Engineer: The target is CutA, the divalent-cation tolerance protein of Candidatus Pantoea edessiphila: MSVIIVISTIPKQQADRIAKKLLESRLAACITLIPGVISYYFWDNKLQKTNEFQMLIKSDQINQERLLNLLREIHPYELPELLVIPIQYADEKYNVWLKECLTKIK

The starting nanobody is: DVQLVESGGGVVQPGGSLRLSCVASGYSISTLALGWYRQAPGKEREKVAHINIYDDILYADSAKGRFTISRDESKNTVYLQMNSLRPEDTAAYYCRAYNVDSLRIYWGQGTLVTVSS

In silico complex, binder last:
Amino acid sequence: MSVIIVISTIPKQQADRIAKKLLESRLAACITLIPGVISYYFWDNKLQKTNEFQMLIKSDQINQERLLNLLREIHPYELPELLVIPIQYADEKYNVWLKECLTKIK
Amino acid sequence: DVQLVESGGGVVQPGGSLRLSCVASGYSISTLALGWYRQAPGKEREKVAHINIYDDILYADSAKGRFTISRDESKNTVYLQMNSLRPEDTAAYYCRAYNVDSLRIYWGQGTLVTVSS
């Protein structure tokens, strides 16, 4: 069993409805939104400072590719932050709950 | 499940305009992420424009300022208005839909655009 967290930043305005769509797809078991995130980066050789929400998306390796594909299609950014963290350990009861939340896509 | 039919391609002079249409059937475009792609001879297929289910629009750098993607839900149609066409825009143009519920990708058959001087 391989639990993952997908990390993606998102504008405040779209965070709630994208989180709901991800849950409805059954490709994620839980989405935690962290408000008040500030991102610094260069884009087109210009320094950017962006206020965002940080999404922490709890899922598993079985659903990883479909989850990432859905995010790419509904995310407002052209180059969204889409990072996958494999989880070293998850409690057995949490794993059971997570699997029950997720569905296999044919 | 979803069928996509493109139209509106043709031959135009440099600086001219074309409007491509892609009619979807079998599913409402309100729940589709829609895009236009193109493939020139000897090149890989590339994204030109994308509109998601929330109306966020993205353009490739080569299309910005010249092309406009839009959709009309009443006609179940997505459009690509192409202005200020250049010979480099010559390609087969394909409509693509991603169904956010079924997680499936659908392609149209393509429509040819030729920009010749």

Where do they meet?

Analyst: On the target's helical residues Gln14, Arg17, Ile18, Lys21, Arg66, Asn69, Leu70, Glu73 and Ile74, plus loop residues Leu27 and His75 through Glu78. All structures and binding changes here are computed, not measured. Numbering is sequential along each chain, not an antibody scheme. Swaps are always in the nanobody, and the residues they touch are the target's.

Engineer: Take Arg96Leu + Val100Tyr in CDR3. Arg96 forms a salt bridge with Glu73, and Val100 rests on Lys21 and Leu70. Worth keeping?

Analyst: No, predicted binding declines sharply, with no reliable docking. Losing the charge pair could be responsible, as could crowding by tyrosine.

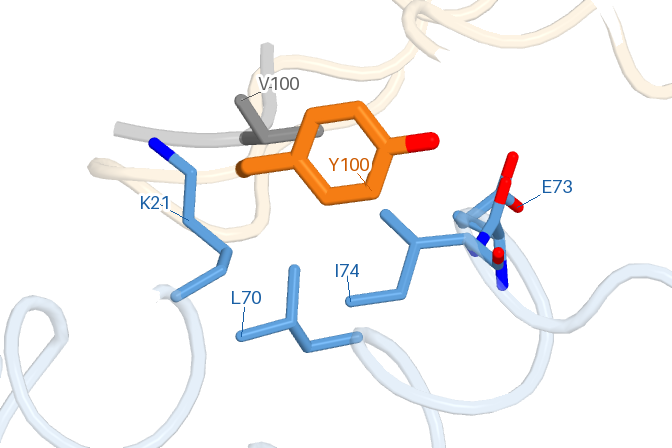
Val100Tyr overlaid on the earlier pose near Lys21 and Leu70, with the old side chain gray, the new orange and target residues blue. The close-ups each come from a single predicted structure, whose polar contacts are dashed; the text counts only contacts that most of the models share.

Engineer: Suppose we try Leu58Gly + Tyr98Leu. CDR2's Leu58 lies against Tyr77 and Glu78, CDR3's Tyr98 against Leu70 and Glu73. An upgrade?

Analyst: No, a large predicted downgrade, again without a trustworthy pose. Both swaps shrink side chains, probably removing useful packing.

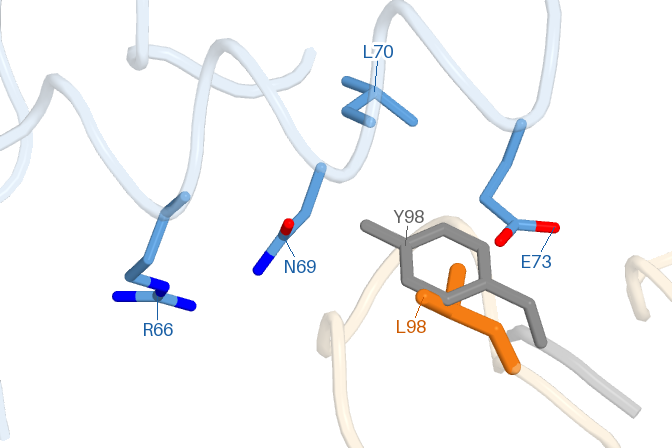
Tyr98Leu beside Leu70 and Glu73.

Engineer: Next is Tyr54Phe + Asp56Ser in CDR2, where Tyr54 touches Arg17 and Asp56 touches Pro76. Gain, loss or wash?

Analyst: A predicted gain, making this the current lead. Phe54 keeps Arg17 and adds Ile18, while Ser56 stays on Pro76. A ring without a hydroxyl may suit the greasy Ile18, though either swap could be helping.

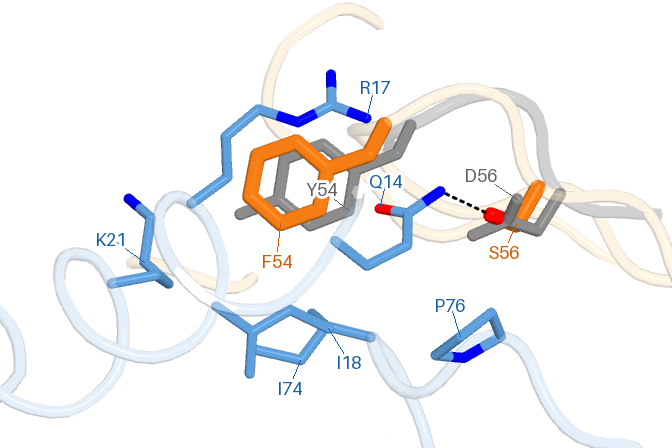
Tyr54Phe + Asp56Ser near Arg17, Ile18 and Pro76.

Engineer: Characterise Leu58Ile + Tyr98Phe + Arg104Leu. Leu58 meets Tyr77 and Glu78, Tyr98 meets Leu70 and Glu73, and CDR3's Arg104 has no lasting contact.

Analyst: Favourable in the prediction, so all three join the current lead. Ile58 touches Glu78, Phe98 keeps the same partners, and Leu104 stays off the target. The contacts don't explain the improvement.

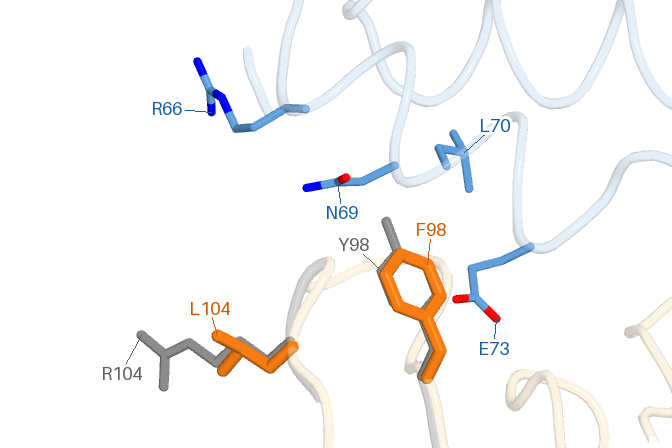
Tyr98Phe + Arg104Leu, with Leu70 and Glu73 drawn.

Engineer: Ile57 in CDR2 makes no consistent contact, and Val100 leans on Lys21 and Leu70. Tighter or looser after Ile57Thr + Val100Thr?

Analyst: Predicted tighter, and both enter the current lead. Thr100 hydrogen-bonds to Lys21 while retaining Leu70, Thr57 remains uninvolved, and the nanobody's Ala33 now meets Glu73. Threonine offers valine's shape plus a hydroxyl, which plausibly suits a spot between a charge and a hydrophobe.

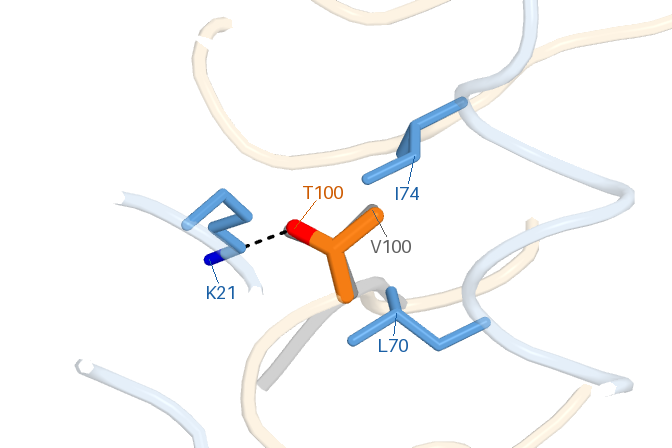
Val100Thr beside Lys21 and Leu70.

Engineer: Would Tyr59Leu + Leu103Ser be worth adopting? CDR2's Tyr59 grazes Glu78, while CDR3's Leu103 nestles against Leu27, Arg66 and Leu70.

Analyst: No, computed binding declines. Leu59 still grazes Glu78, but Ser103 only brushes Arg66, probably leaving the target's two leucines uncovered. A hydrogen bond that the current lead makes from its Ser56 to Gln14 also disappears.

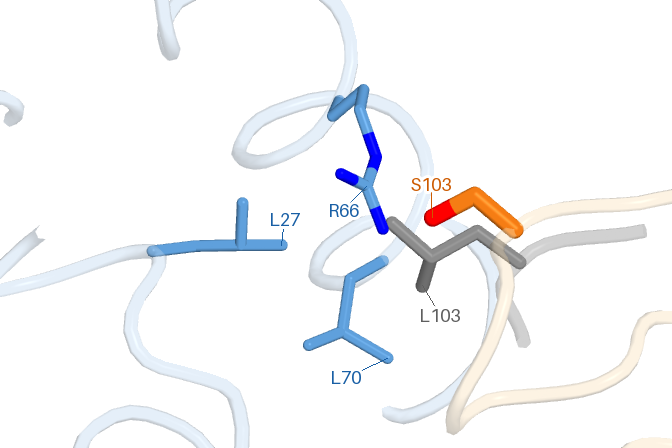
Leu103Ser near Leu27, Arg66 and Leu70.

Engineer: Would Phe54Leu + Ser56Asn + Phe98Tyr be an upgrade? Phe54 covers Arg17 and Ile18, Ser56 bonds to Gln14 and touches Pro76, and Phe98 now spans Asn69, Leu70 and Glu73.

Analyst: No, a predicted downgrade. Leu54 adds Gln14, but Asn56 loses the hydrogen bond and Tyr98 loses Asn69. Those losses may outweigh the added contact.

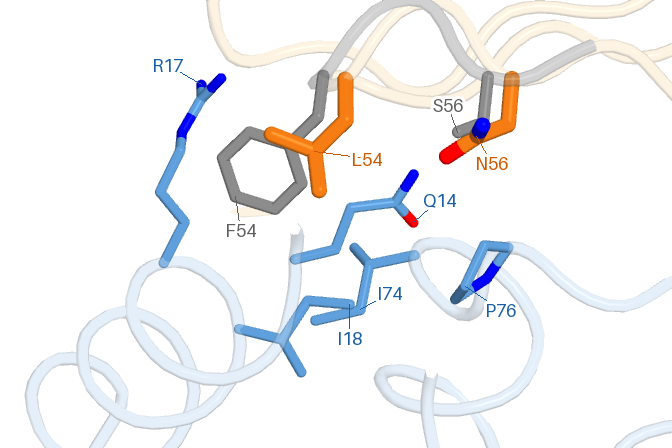
Phe54Leu + Ser56Asn near Gln14, Arg17, Ile18 and Pro76.

Engineer: Quick check on Phe54Trp + Leu103Val, replacing the ring on Arg17 and Ile18 and the leucine on Leu27, Arg66 and Leu70. Gain, loss or wash?

Analyst: A modelled loss. Trp54 additionally reaches Lys21 and Ile74, and the backbone of the nanobody's Ser102 bonds to Arg66. But Val103 retains only Arg66, and in CDR2, Ile53 loses Ile74, Ser56 its Gln14 bond and Ile58 its contact with Tyr77. Tryptophan may displace its neighbours, while valine seems too short.

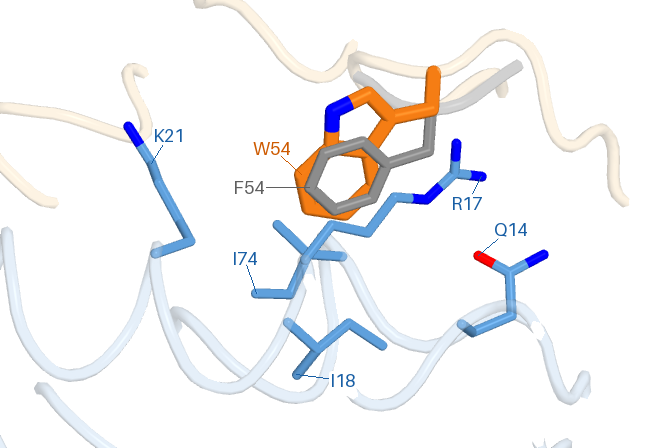
Phe54Trp among Arg17, Ile18, Lys21 and Ile74.

Engineer: CDR1's Ala33 touches Glu73, CDR2's Asn52 rests on Ile74 and bonds to its backbone, and Phe98 covers Asn69, Leu70 and Glu73. How would you characterise Ala33Leu + Asn52Glu + Phe98Lys?

Analyst: Strongly unfavourable by prediction, with no dependable pose. Glutamate cannot donate asparagine's hydrogen bond, leucine may crowd Glu73, and lysine puts charge by Leu70. Any of these could matter.

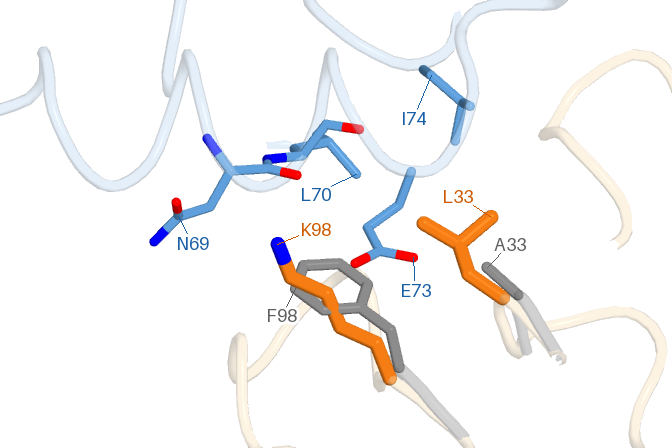
Phe98Lys + Ala33Leu overlaid on the earlier pose near Leu70 and Glu73.

Engineer: Tighter or looser with Ile53Val + Phe54Tyr + Ile58Leu? These CDR2 residues touch, respectively, Lys21 and Ile74, Arg17 and Ile18, and Tyr77 and Glu78.

Analyst: Looser, the prediction says. Leu58 adds Pro76, but Val53 only skims Ile74, Tyr54 gives up Ile18, and Ser56 loses its Gln14 bond. Tyrosine misses Ile18 in the starting design too, suggesting phenylalanine fits better.

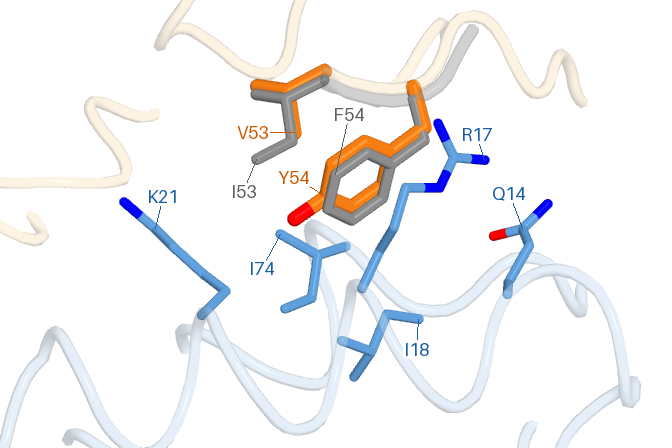
Phe54Tyr + Ile53Val near Arg17, Ile18, Lys21 and Ile74.

Engineer: Is Ser56Gly + Tyr59Ile + Thr100Asn worth keeping? Ser56 bonds to Gln14 beside Pro76, Tyr59 brushes Glu78, and Thr100 bonds to Lys21 while touching Leu70.

Analyst: No, expected binding falls steeply. Gly56 scarcely reaches Gln14, Ile59 still brushes Glu78, and Asn100 keeps only Leu70. Elsewhere, Ile53 loses Ile74. New contacts from Asn52 to Gln14 and Ile58 to Pro76 apparently cannot replace what the two hydroxyls provide.

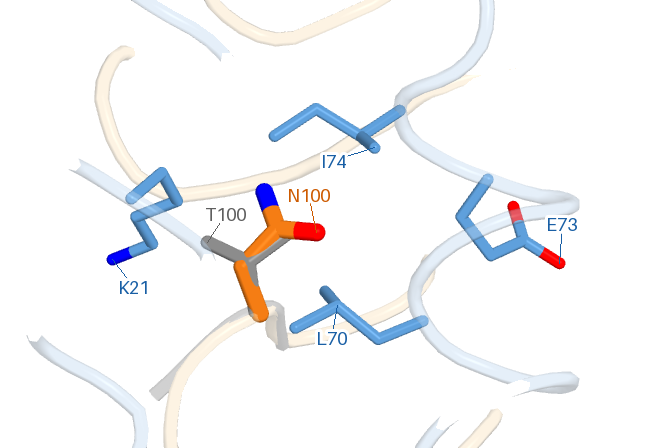
Thr100Asn near Lys21 and Leu70.

Engineer: Suppose we make Arg96Leu + Phe98Leu, changing the salt bridge to Glu73 and the ring over Asn69, Leu70 and Glu73. An upgrade?

Analyst: No, a severe predicted downgrade, with no credible pose. Both variants carrying Arg96Leu behave this way, which suggests Glu73 needs its partner, although neither isolates that swap.

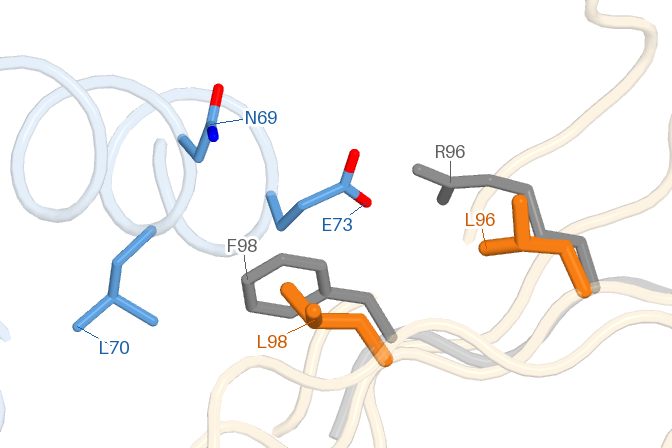
Phe98Leu + Arg96Leu near Asn69, Leu70 and Glu73.

Engineer: CDR3's Asp101 pairs with Lys21, and Leu103 contacts Leu27, Arg66 and Leu70. Asp101Ala + Leu103Lys: gain, loss or wash?

Analyst: A large predicted loss, and the docking is uncertain. Alanine cannot form the salt bridge, and lysine would bring positive charge near Arg66, so both are suspects.

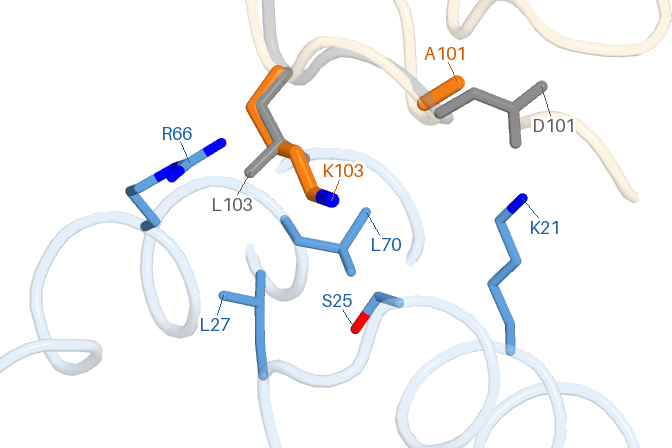
Leu103Lys + Asp101Ala near Lys21, Leu27, Arg66 and Leu70.

Engineer: Characterise Thr100Ala + Asp101Glu + Leu103Glu. Thr100 and Asp101 hold Lys21, Thr100 also meets Leu70, and Leu103 sits on Leu27, Arg66 and Leu70.

Analyst: Very unfavourable for computed binding. Glu103 gains a salt bridge with Arg66 but leaves both leucines. Ala100 hardly touches its partners, Glu101 has no stable contact, and the nanobody's Ala33 loses Glu73. One new charge pair seemingly cannot make up for all that.

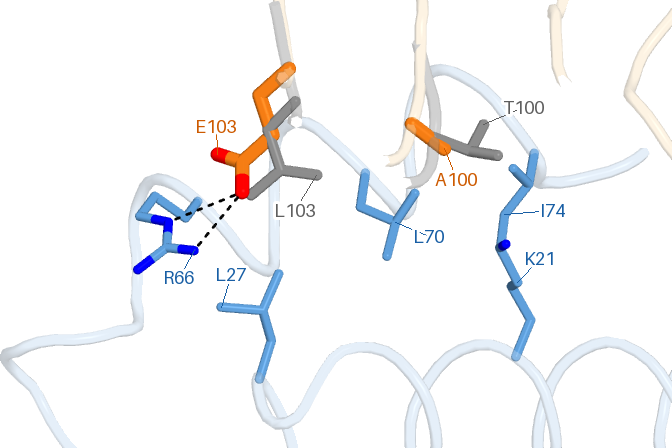
Leu103Glu + Thr100Ala near Lys21, Leu27, Arg66 and Leu70.

Engineer: Tighter or looser after Ile58Glu + Phe98Tyr + Thr100Glu? Ile58 lies on Tyr77 and Glu78, Phe98 on Asn69, Leu70 and Glu73, and Thr100 on Lys21 and Leu70.

Analyst: Predicted much looser, with no convincing pose. Earlier designs dock with Tyr98, so the glutamates are likelier causes: one may repel Glu78, and the other may sit poorly against Leu70.

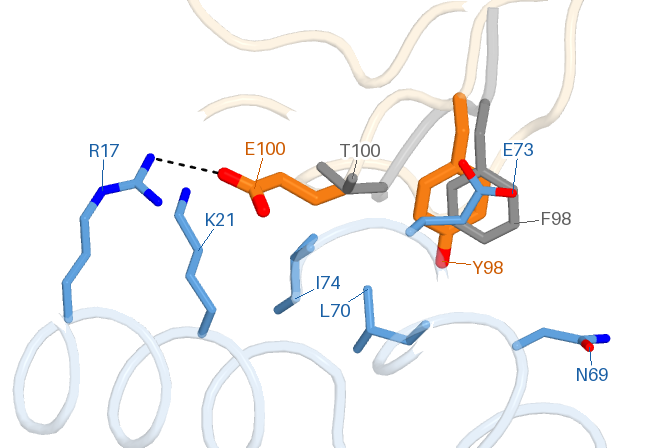
Thr100Glu + Phe98Tyr near Lys21, Asn69, Leu70 and Glu73.

Engineer: Would we keep Tyr59Asn + Phe98Leu? Tyr59 only skims Glu78, whereas Phe98 contacts Asn69, Leu70 and Glu73.

Analyst: No, modelled binding drops heavily. Asn59 still skims Glu78, but Leu98 keeps only Glu73. The nanobody's Ser56 also loses its Gln14 bond, and its Leu103 loses Leu27. The broad ring may help seat the whole interface.

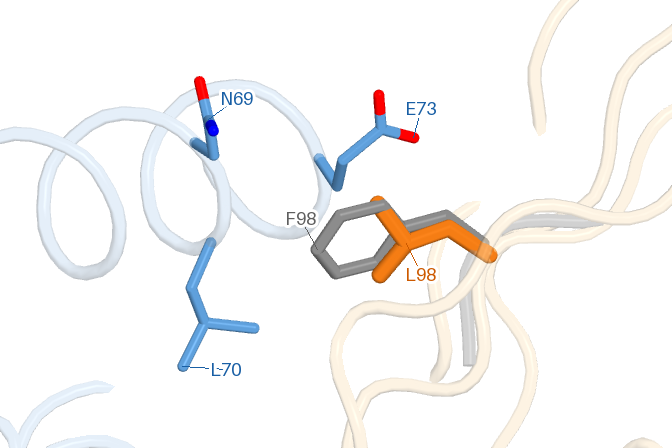
Phe98Leu beside Asn69, Leu70 and Glu73.

Engineer: Phe54 lies on Arg17 and Ile18, and Phe98 on Asn69, Leu70 and Glu73. Would Phe54Asn + Phe98Asn be an upgrade?

Analyst: No, a major predicted downgrade, without a reliable pose. Small polar amides probably cannot cover Ile18 and Leu70 as the rings do.

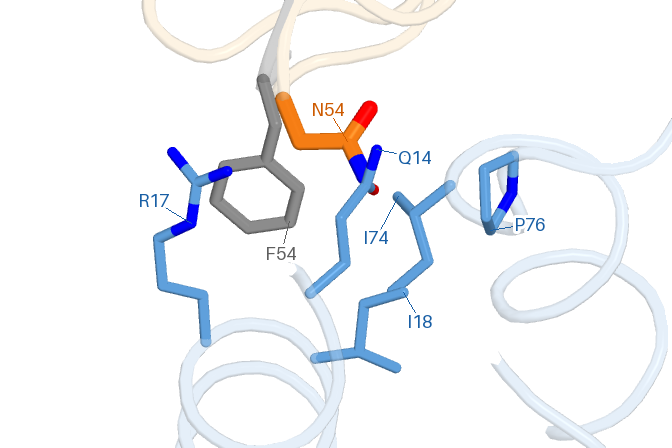
Phe54Asn overlaid on the earlier pose near Arg17 and Ile18.

Engineer: Which design comes out best overall?

Analyst: The lead from step five, carrying Tyr54Phe + Asp56Ser + Ile57Thr + Leu58Ile + Tyr98Phe + Val100Thr + Arg104Leu. It is predicted to bind far better than the start, with moderate confidence in the interface. Its sequence is: DVQLVESGGGVVQPGGSLRLSCVASGYSISTLALGWYRQAPGKEREKVAHINIFDSTIYADSAKGRFTISRDESKNTVYLQMNSLRPEDTAAYYCRAFNTDSLLIYWGQGTLVTVSS

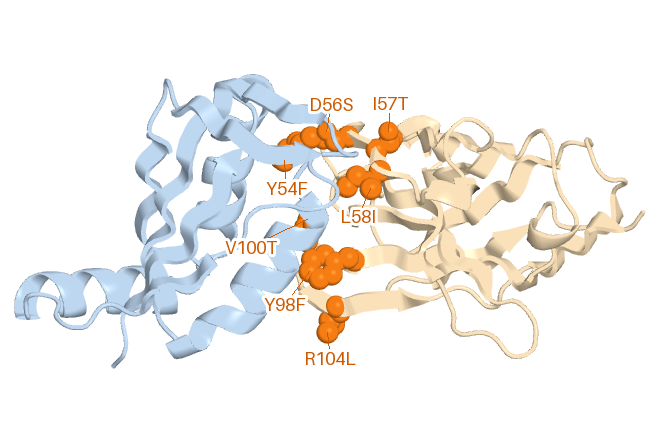
The final complex, with the target pale blue, the binder pale orange and side chains that differ from the start as orange spheres.

Engineer: So what does this target want from a binder?

Analyst: The predictions favour hydrophobic packing flanked by well-placed polar partners, though every step combines swaps, so individual roles are inferred. In CDR3, that means Arg96 against Glu73, Asp101 and the small hydroxyl-bearing Thr100 against Lys21, an aromatic ring at 98 over Leu70, and Leu103 reaching Leu27 and Leu70.

In CDR2, they favour Asn52 bonding to the Ile74 backbone, hydrophobic Ile53 on Ile74, Phe54 on Arg17 and Ile18, a small Ser56 bonding to Gln14, and Ile58 on Tyr77 and Glu78. The target's Glu78 also pairs with framework Lys64, although framework Asp61 puts a like charge nearby.

They disfavour removing the CDR3 salt bridges, replacing the ring at 98, shortening 103, or putting charge at 58, 98, 100 or 103. Extra contacts, as with Trp54 or Glu103, are no sign of better predicted binding when existing ones are lost alongside them.